The target was a DUF2147 domain-containing protein from Rhodobacterales.

Target sequence: MMTDQISGKGATLRRVLGGCLLAVMAGQAGAAEPVVGTWASPPDRKGQTGHVVIRDCGGAYCGRLERAFDPEGQEIVTKAVGEMVLRGMEPAAGGAYQGQVYVPLLDKVVAAKVEVQGDQLEVRGCAGIICNSQTWRRVH

Starting minibinder sequence: DDEDDAREARRLRRKARIFERIYDEASSRLSRLSSSGSPEARVLRRMMRIAERGYAPVFEQAFSSLLSGAKPDEEE

All structures and binding outcomes described here were computational predictions, not measurements.

## Mutant 1: A to Y at position 62

Binder A62, in helix 2, lay against target L105 and L106. With tyrosine there, the design ranked far worse, and the starting sequence remained the parent. The mutant could not be placed reliably on the target, so its contacts were unknown. The ring was probably too large for a space that suited a methyl group.

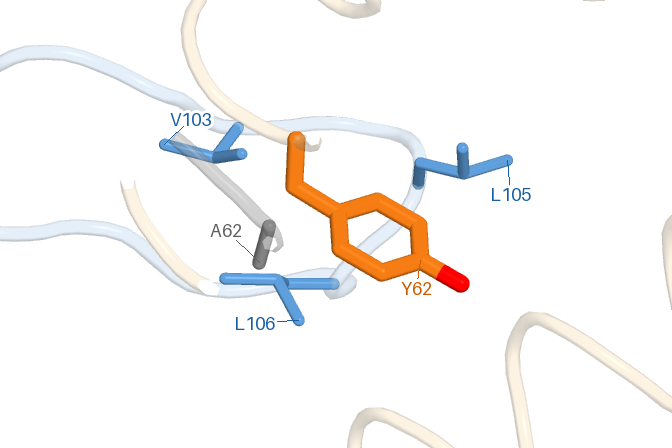
A to Y at position 62, with the old side chain in gray, the new one in orange and target V103, L105 and L106 in blue. Each close-up shows one of several predicted models, with close polar atoms joined by dashes; the text counts only contacts that most of the models share.

## Mutant 2: S to R at position 68

Binder S68, in the loop after helix 2, only grazed target D44, Q48 and T78. Arginine was predicted to strengthen binding, and this mutant became the parent. R68 formed a salt bridge with target D44 and rested against target K46 despite their shared charge, while binder E8 and A9 gained contact with target L105. The longer reach and positive charge of arginine may both have helped.

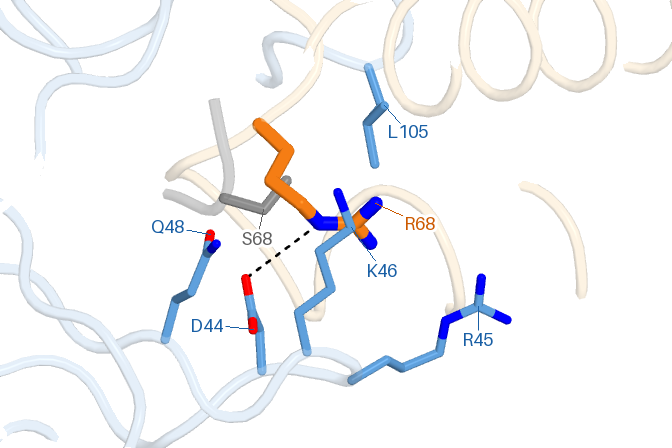
S to R at position 68, with target D44, R45, K46, Q48 and L105.

## Mutant 3: Q to R at position 61

Binder Q61, in helix 2, contacted target R45. The arginine mutant ranked about level with the parent and was not kept. R61 still lay against R45, bringing like charges together. Both side chains are flexible, which may have limited the repulsion.

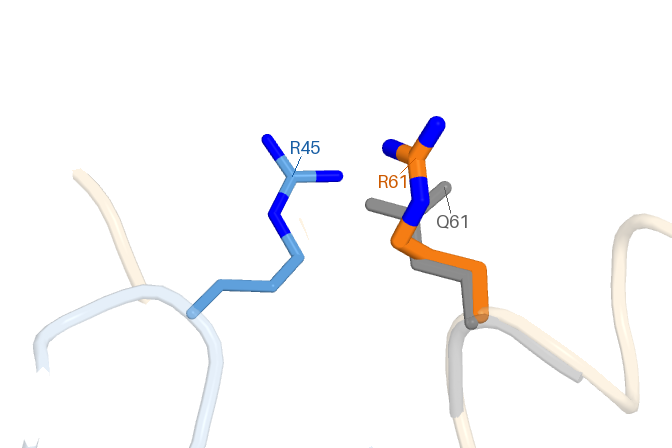
Q to R at position 61, with target R45.

## Mutant 4: E to W at position 8

In helix 1, binder E8 formed a salt bridge with target R45 and touched L105. Tryptophan was predicted to weaken binding, so the parent was retained. W8 touched both residues, but binder D5 took over the salt bridge, and binder R13 lost its hydrogen bond to the target P104 backbone. The bulky ring may have unsettled this part of the helix.

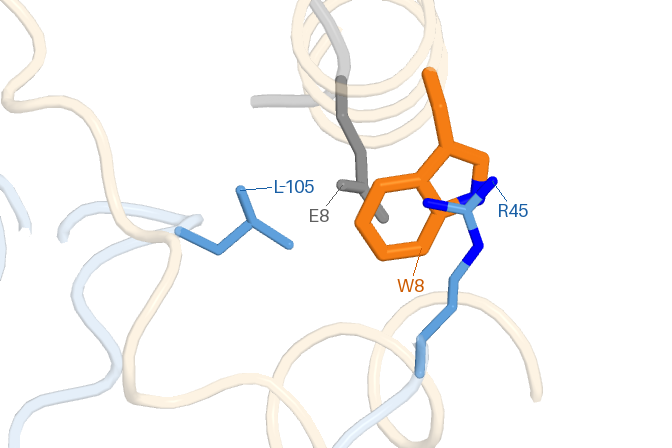
E to W at position 8, with target R45 and L105.

## Mutant 5: D to G at position 5

Binder D5, also in helix 1, made a salt bridge with target K46. Glycine left predicted binding essentially unchanged and was not carried forward. The bridge disappeared, and G5 only brushed target L105, suggesting that this charge pair contributed little.

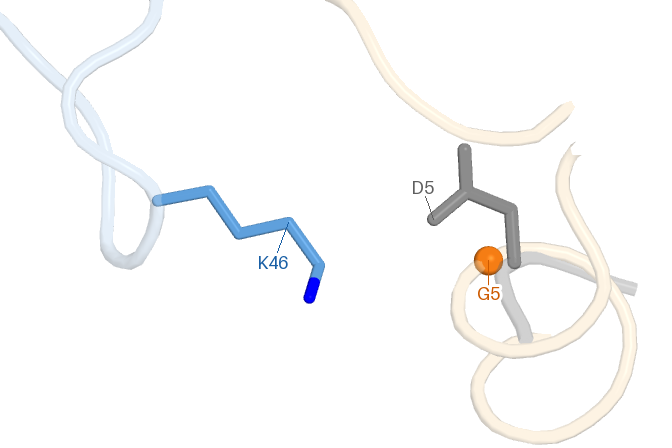
D to G at position 5, with target K46.

## Mutant 6: Q to I at position 61

Isoleucine replaced binder Q61, which rested on target R45. The ranking hardly moved, and the parent stayed. I61 kept the R45 contact, which apparently did not depend on a polar side chain.

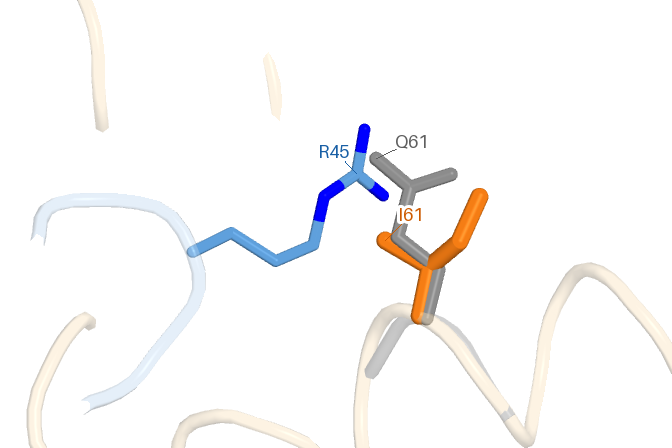
Q to I at position 61, with target R45.

## Mutant 7: F to K at position 59

Binder F59, in helix 2, covered a strand surface formed by target V110, G125, C126, A127, I130, C131 and N132. The lysine mutant ranked far worse and was discarded. K59 hydrogen-bonded to the target G125 backbone but no longer reached I130, C131 or N132. That bond probably could not offset losing the ring and placing a charge on a largely nonpolar patch.

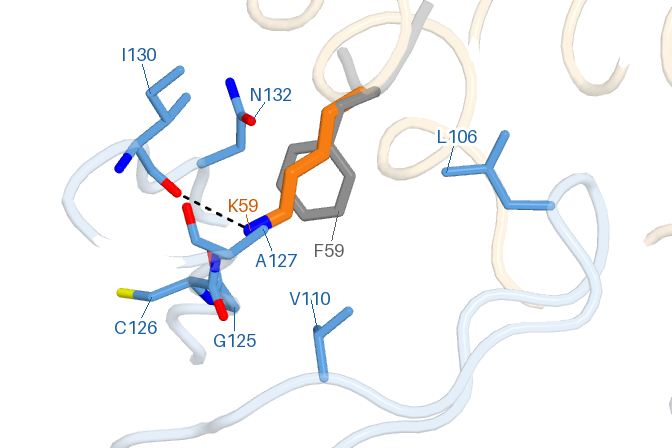
F to K at position 59, with target V110, G125, C126, A127, I130 and N132.

## Mutant 8: F to W at position 63

Binder F63, in helix 2, sat against target V101, G125 and N132 to Q134, with its backbone hydrogen-bonded to Q134. Tryptophan ranked about the same and was not adopted. W63 preserved those contacts, added target V103, V123 and R124, and hydrogen-bonded to the S133 backbone. The site seemed to accept a larger ring, although losses nearby, including binder E60 against target N132, may have cancelled any gain.

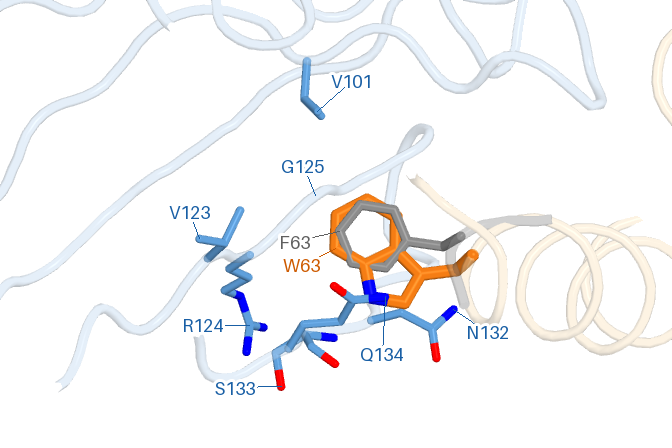
F to W at position 63, with target V101, V123 to G125 and N132 to Q134.

## Mutant 9: F to S at position 59

Serine replaced binder F59, whose ring spanned the target patch around V110, A127 and I130. The mutation was predicted to weaken binding and was dropped. S59 made only a hydrogen bond to target N132. As with lysine, lost nonpolar packing was the likely cause, and the absence of a charge may explain the milder penalty.

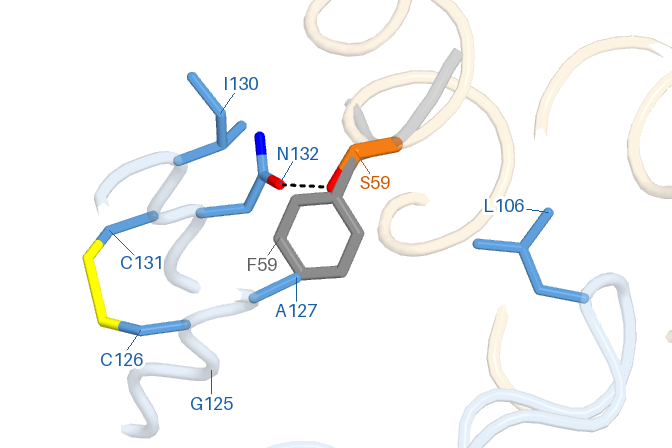
F to S at position 59, with target G125 to A127 and I130 to N132.

## Mutant 10: R to L at position 68

Binder R68 paired with target D44 and leaned on K46. With leucine the design ranked worse, so arginine stayed. L68 maintained contact with K46 but could not form the salt bridge, suggesting that a hydrocarbon side chain alone was no substitute.

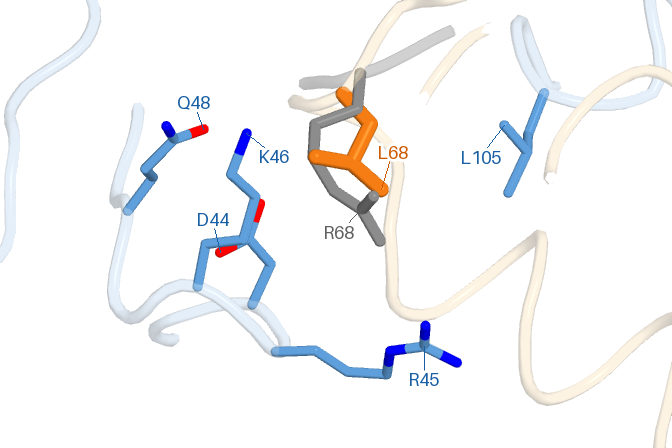
R to L at position 68, with target D44, R45, K46, Q48 and L105.

## Mutant 11: D to S at position 1

The binder's N-terminal D1 made only glancing contact with target K46. Serine had no appreciable effect on predicted binding and was not kept. S1 was just as marginal, consistent with a chain end that contributed little to the interface.

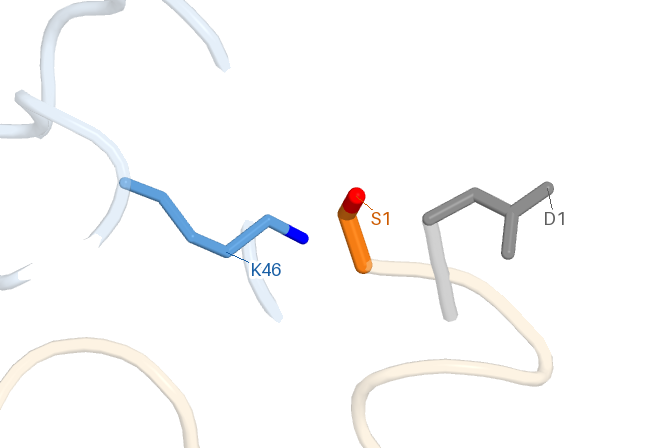
D to S at position 1, with target K46.

## Mutant 12: L to Q at position 67

Binder loop residue L67 nestled among target Q48, T49, G50 and L65, and its backbone hydrogen-bonded to target T78. The glutamine mutant ranked better and became the parent, now carrying both Q67 and R68. Q67 retained those contacts and added hydrogen bonds to target S41, D44 and the Q48 backbone. Its amide probably satisfied polar groups that leucine could not, while filling similar space.

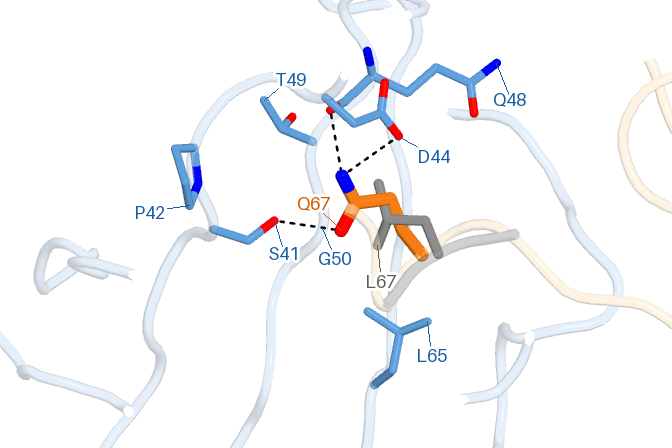
L to Q at position 67, with target S41, D44, Q48, T49, G50 and L65.

## Mutant 13: A to W at position 9

Binder A9, in helix 1, touched target L105. Tryptophan was predicted to weaken binding greatly, and the parent was retained. W9 contacted target L105 and D107 and hydrogen-bonded to the P104 backbone, but binder R13 lost its hydrogen bonds to the target backbone at P104 and L105. The large ring likely disrupted the close fit of helix 1.

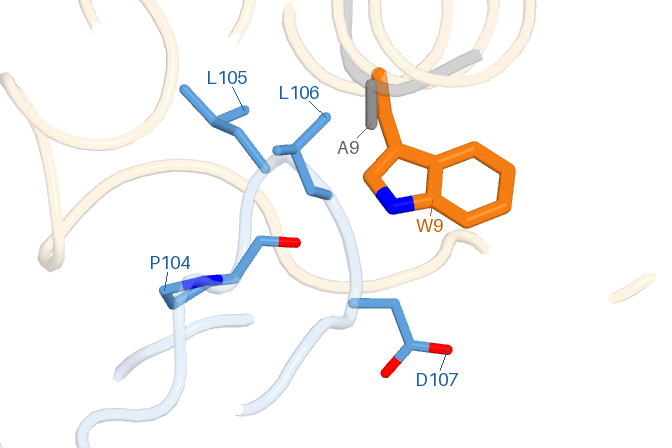
A to W at position 9, with target P104, L105, L106 and D107.

## Mutant 14: Q to Y at position 67

Binder Q67 hydrogen-bonded to target S41, D44 and the Q48 backbone. Tyrosine ranked worse and was rejected. Y67 occupied the same site and bonded to the target P42 backbone, but lost the bonds made by the amide. The site appeared to reward well-placed polar groups more than bulk.

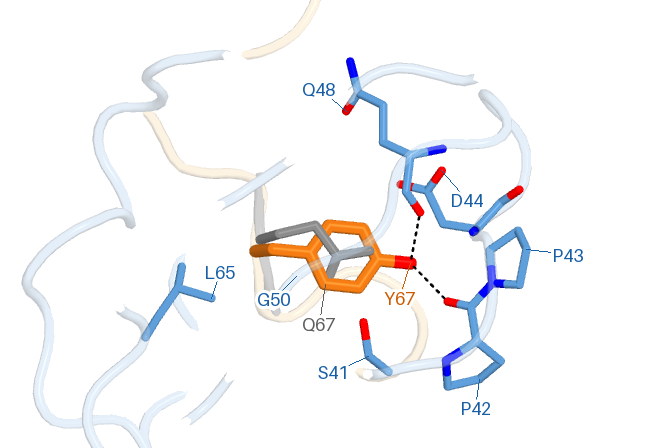
Q to Y at position 67, with target S41, P42, D44, Q48, G50 and L65.

## Mutant 15: E to Q at position 8

In this parent, binder E8 only skimmed target R45. Predicted binding was similar with glutamine, which was not carried forward. Q8 had no consistent target contact. The charge thus seemed dispensable, and the earlier tryptophan penalty more plausibly reflected size, although the parents differed.

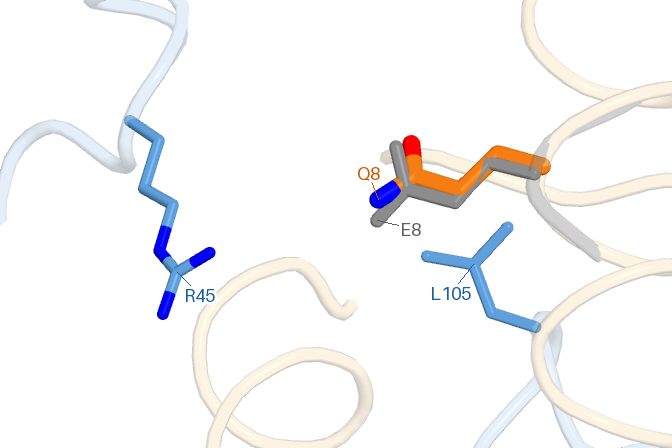
E to Q at position 8, with target R45 and L105.

## Mutant 16: Q to Y at position 61

Binder Q61 now made only slight contact with target R45. The tyrosine mutant ranked alongside the parent and did not replace it. Y61 lay against target R45 and L105, while hydrogen bonds from binder S64 to target Q134 and from binder S65 to target D44 were lost. These changes may have balanced out at a position that had also tolerated arginine and isoleucine.

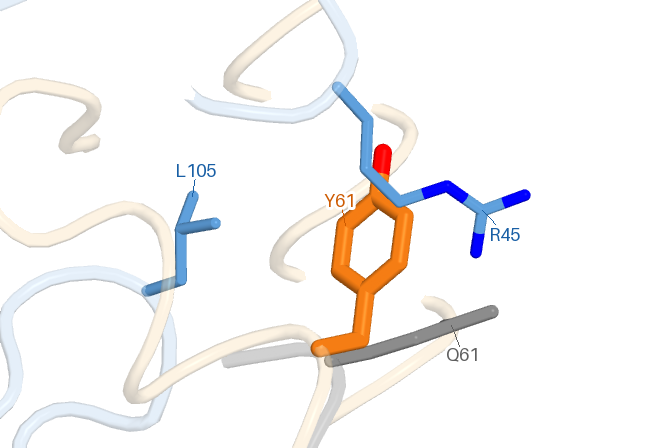
Q to Y at position 61, with target R45 and L105.

## Mutant 17: R to L at position 68

Leucine was tried again, this time in the Q67 parent, where binder R68 lay against target K46 and L105 without the D44 salt bridge. The mutant ranked far worse and was discarded. L68 touched the same residues, but binder A9, L66 and Q67 lost contact with target L105, P104 and G50, respectively. The contacts at position 68 itself did not explain the penalty; arginine may have helped position the surrounding loop.

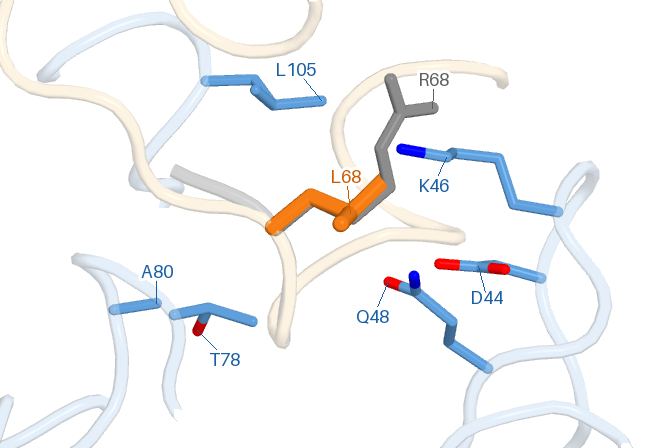
R to L at position 68, with target D44, K46, Q48, T78, A80 and L105.

## Mutant 18: E to H at position 60

Binder E60, in helix 2, rested against target N132. Histidine made little difference to the ranking, and the parent was kept. H60 only grazed target I130, C131 and N132, suggesting that the glutamate contact mattered little.

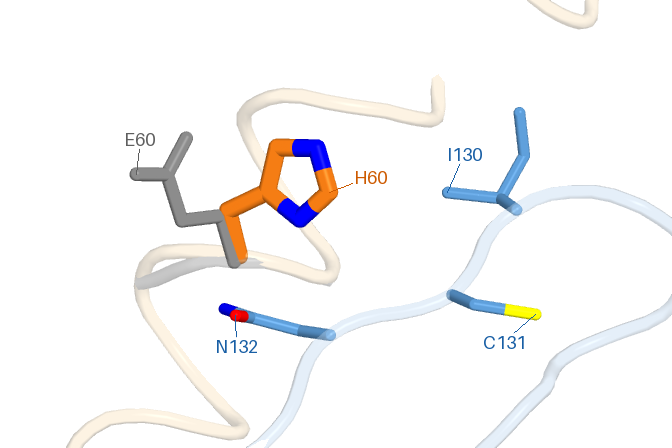
E to H at position 60, with target I130, C131 and N132.

## Final design

The best design combined S to R at position 68 with L to Q at position 67. It ranked far better than the starting sequence, and its interface was predicted with confidence.

Final sequence: DDEDDAREARRLRRKARIFERIYDEASSRLSRLSSSGSPEARVLRRMMRIAERGYAPVFEQAFSSLQRGAKPDEEE

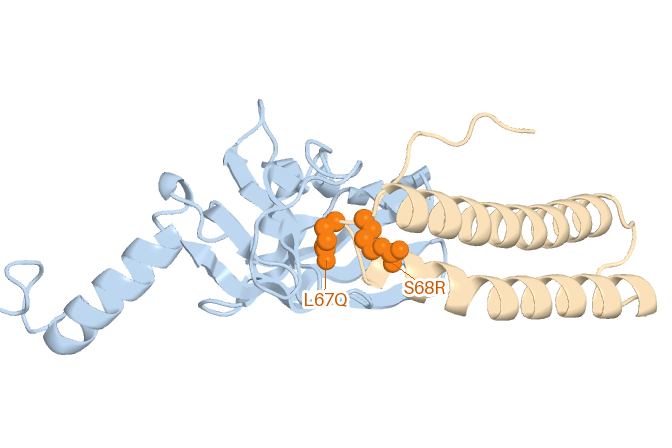
The final complex, with the target in pale blue, the binder in pale orange and binder Q67 and R68 as orange spheres.

## What the predictions favored

In the binder loop, the predictions favored glutamine over leucine or tyrosine at position 67, where its amide bonded to target S41, D44 and the Q48 backbone. At position 68, beside target D44, K46 and L105, they preferred arginine to serine or leucine. On helix 2, they favored an aromatic ring at position 59 over the target patch around V110, A127 and I130, and accepted either phenylalanine or tryptophan at position 63.

Binder positions 9 and 62, facing target L105 and L106, fared best as alanine, and binder R13 hydrogen-bonded to the adjoining target backbone. The changes to avoid were large aromatic residues at positions 8, 9 and 62, and a charged or small polar residue at position 59. Binder positions 1, 5, 60 and 61 tolerated the substitutions tried, with no predicted gain in binding.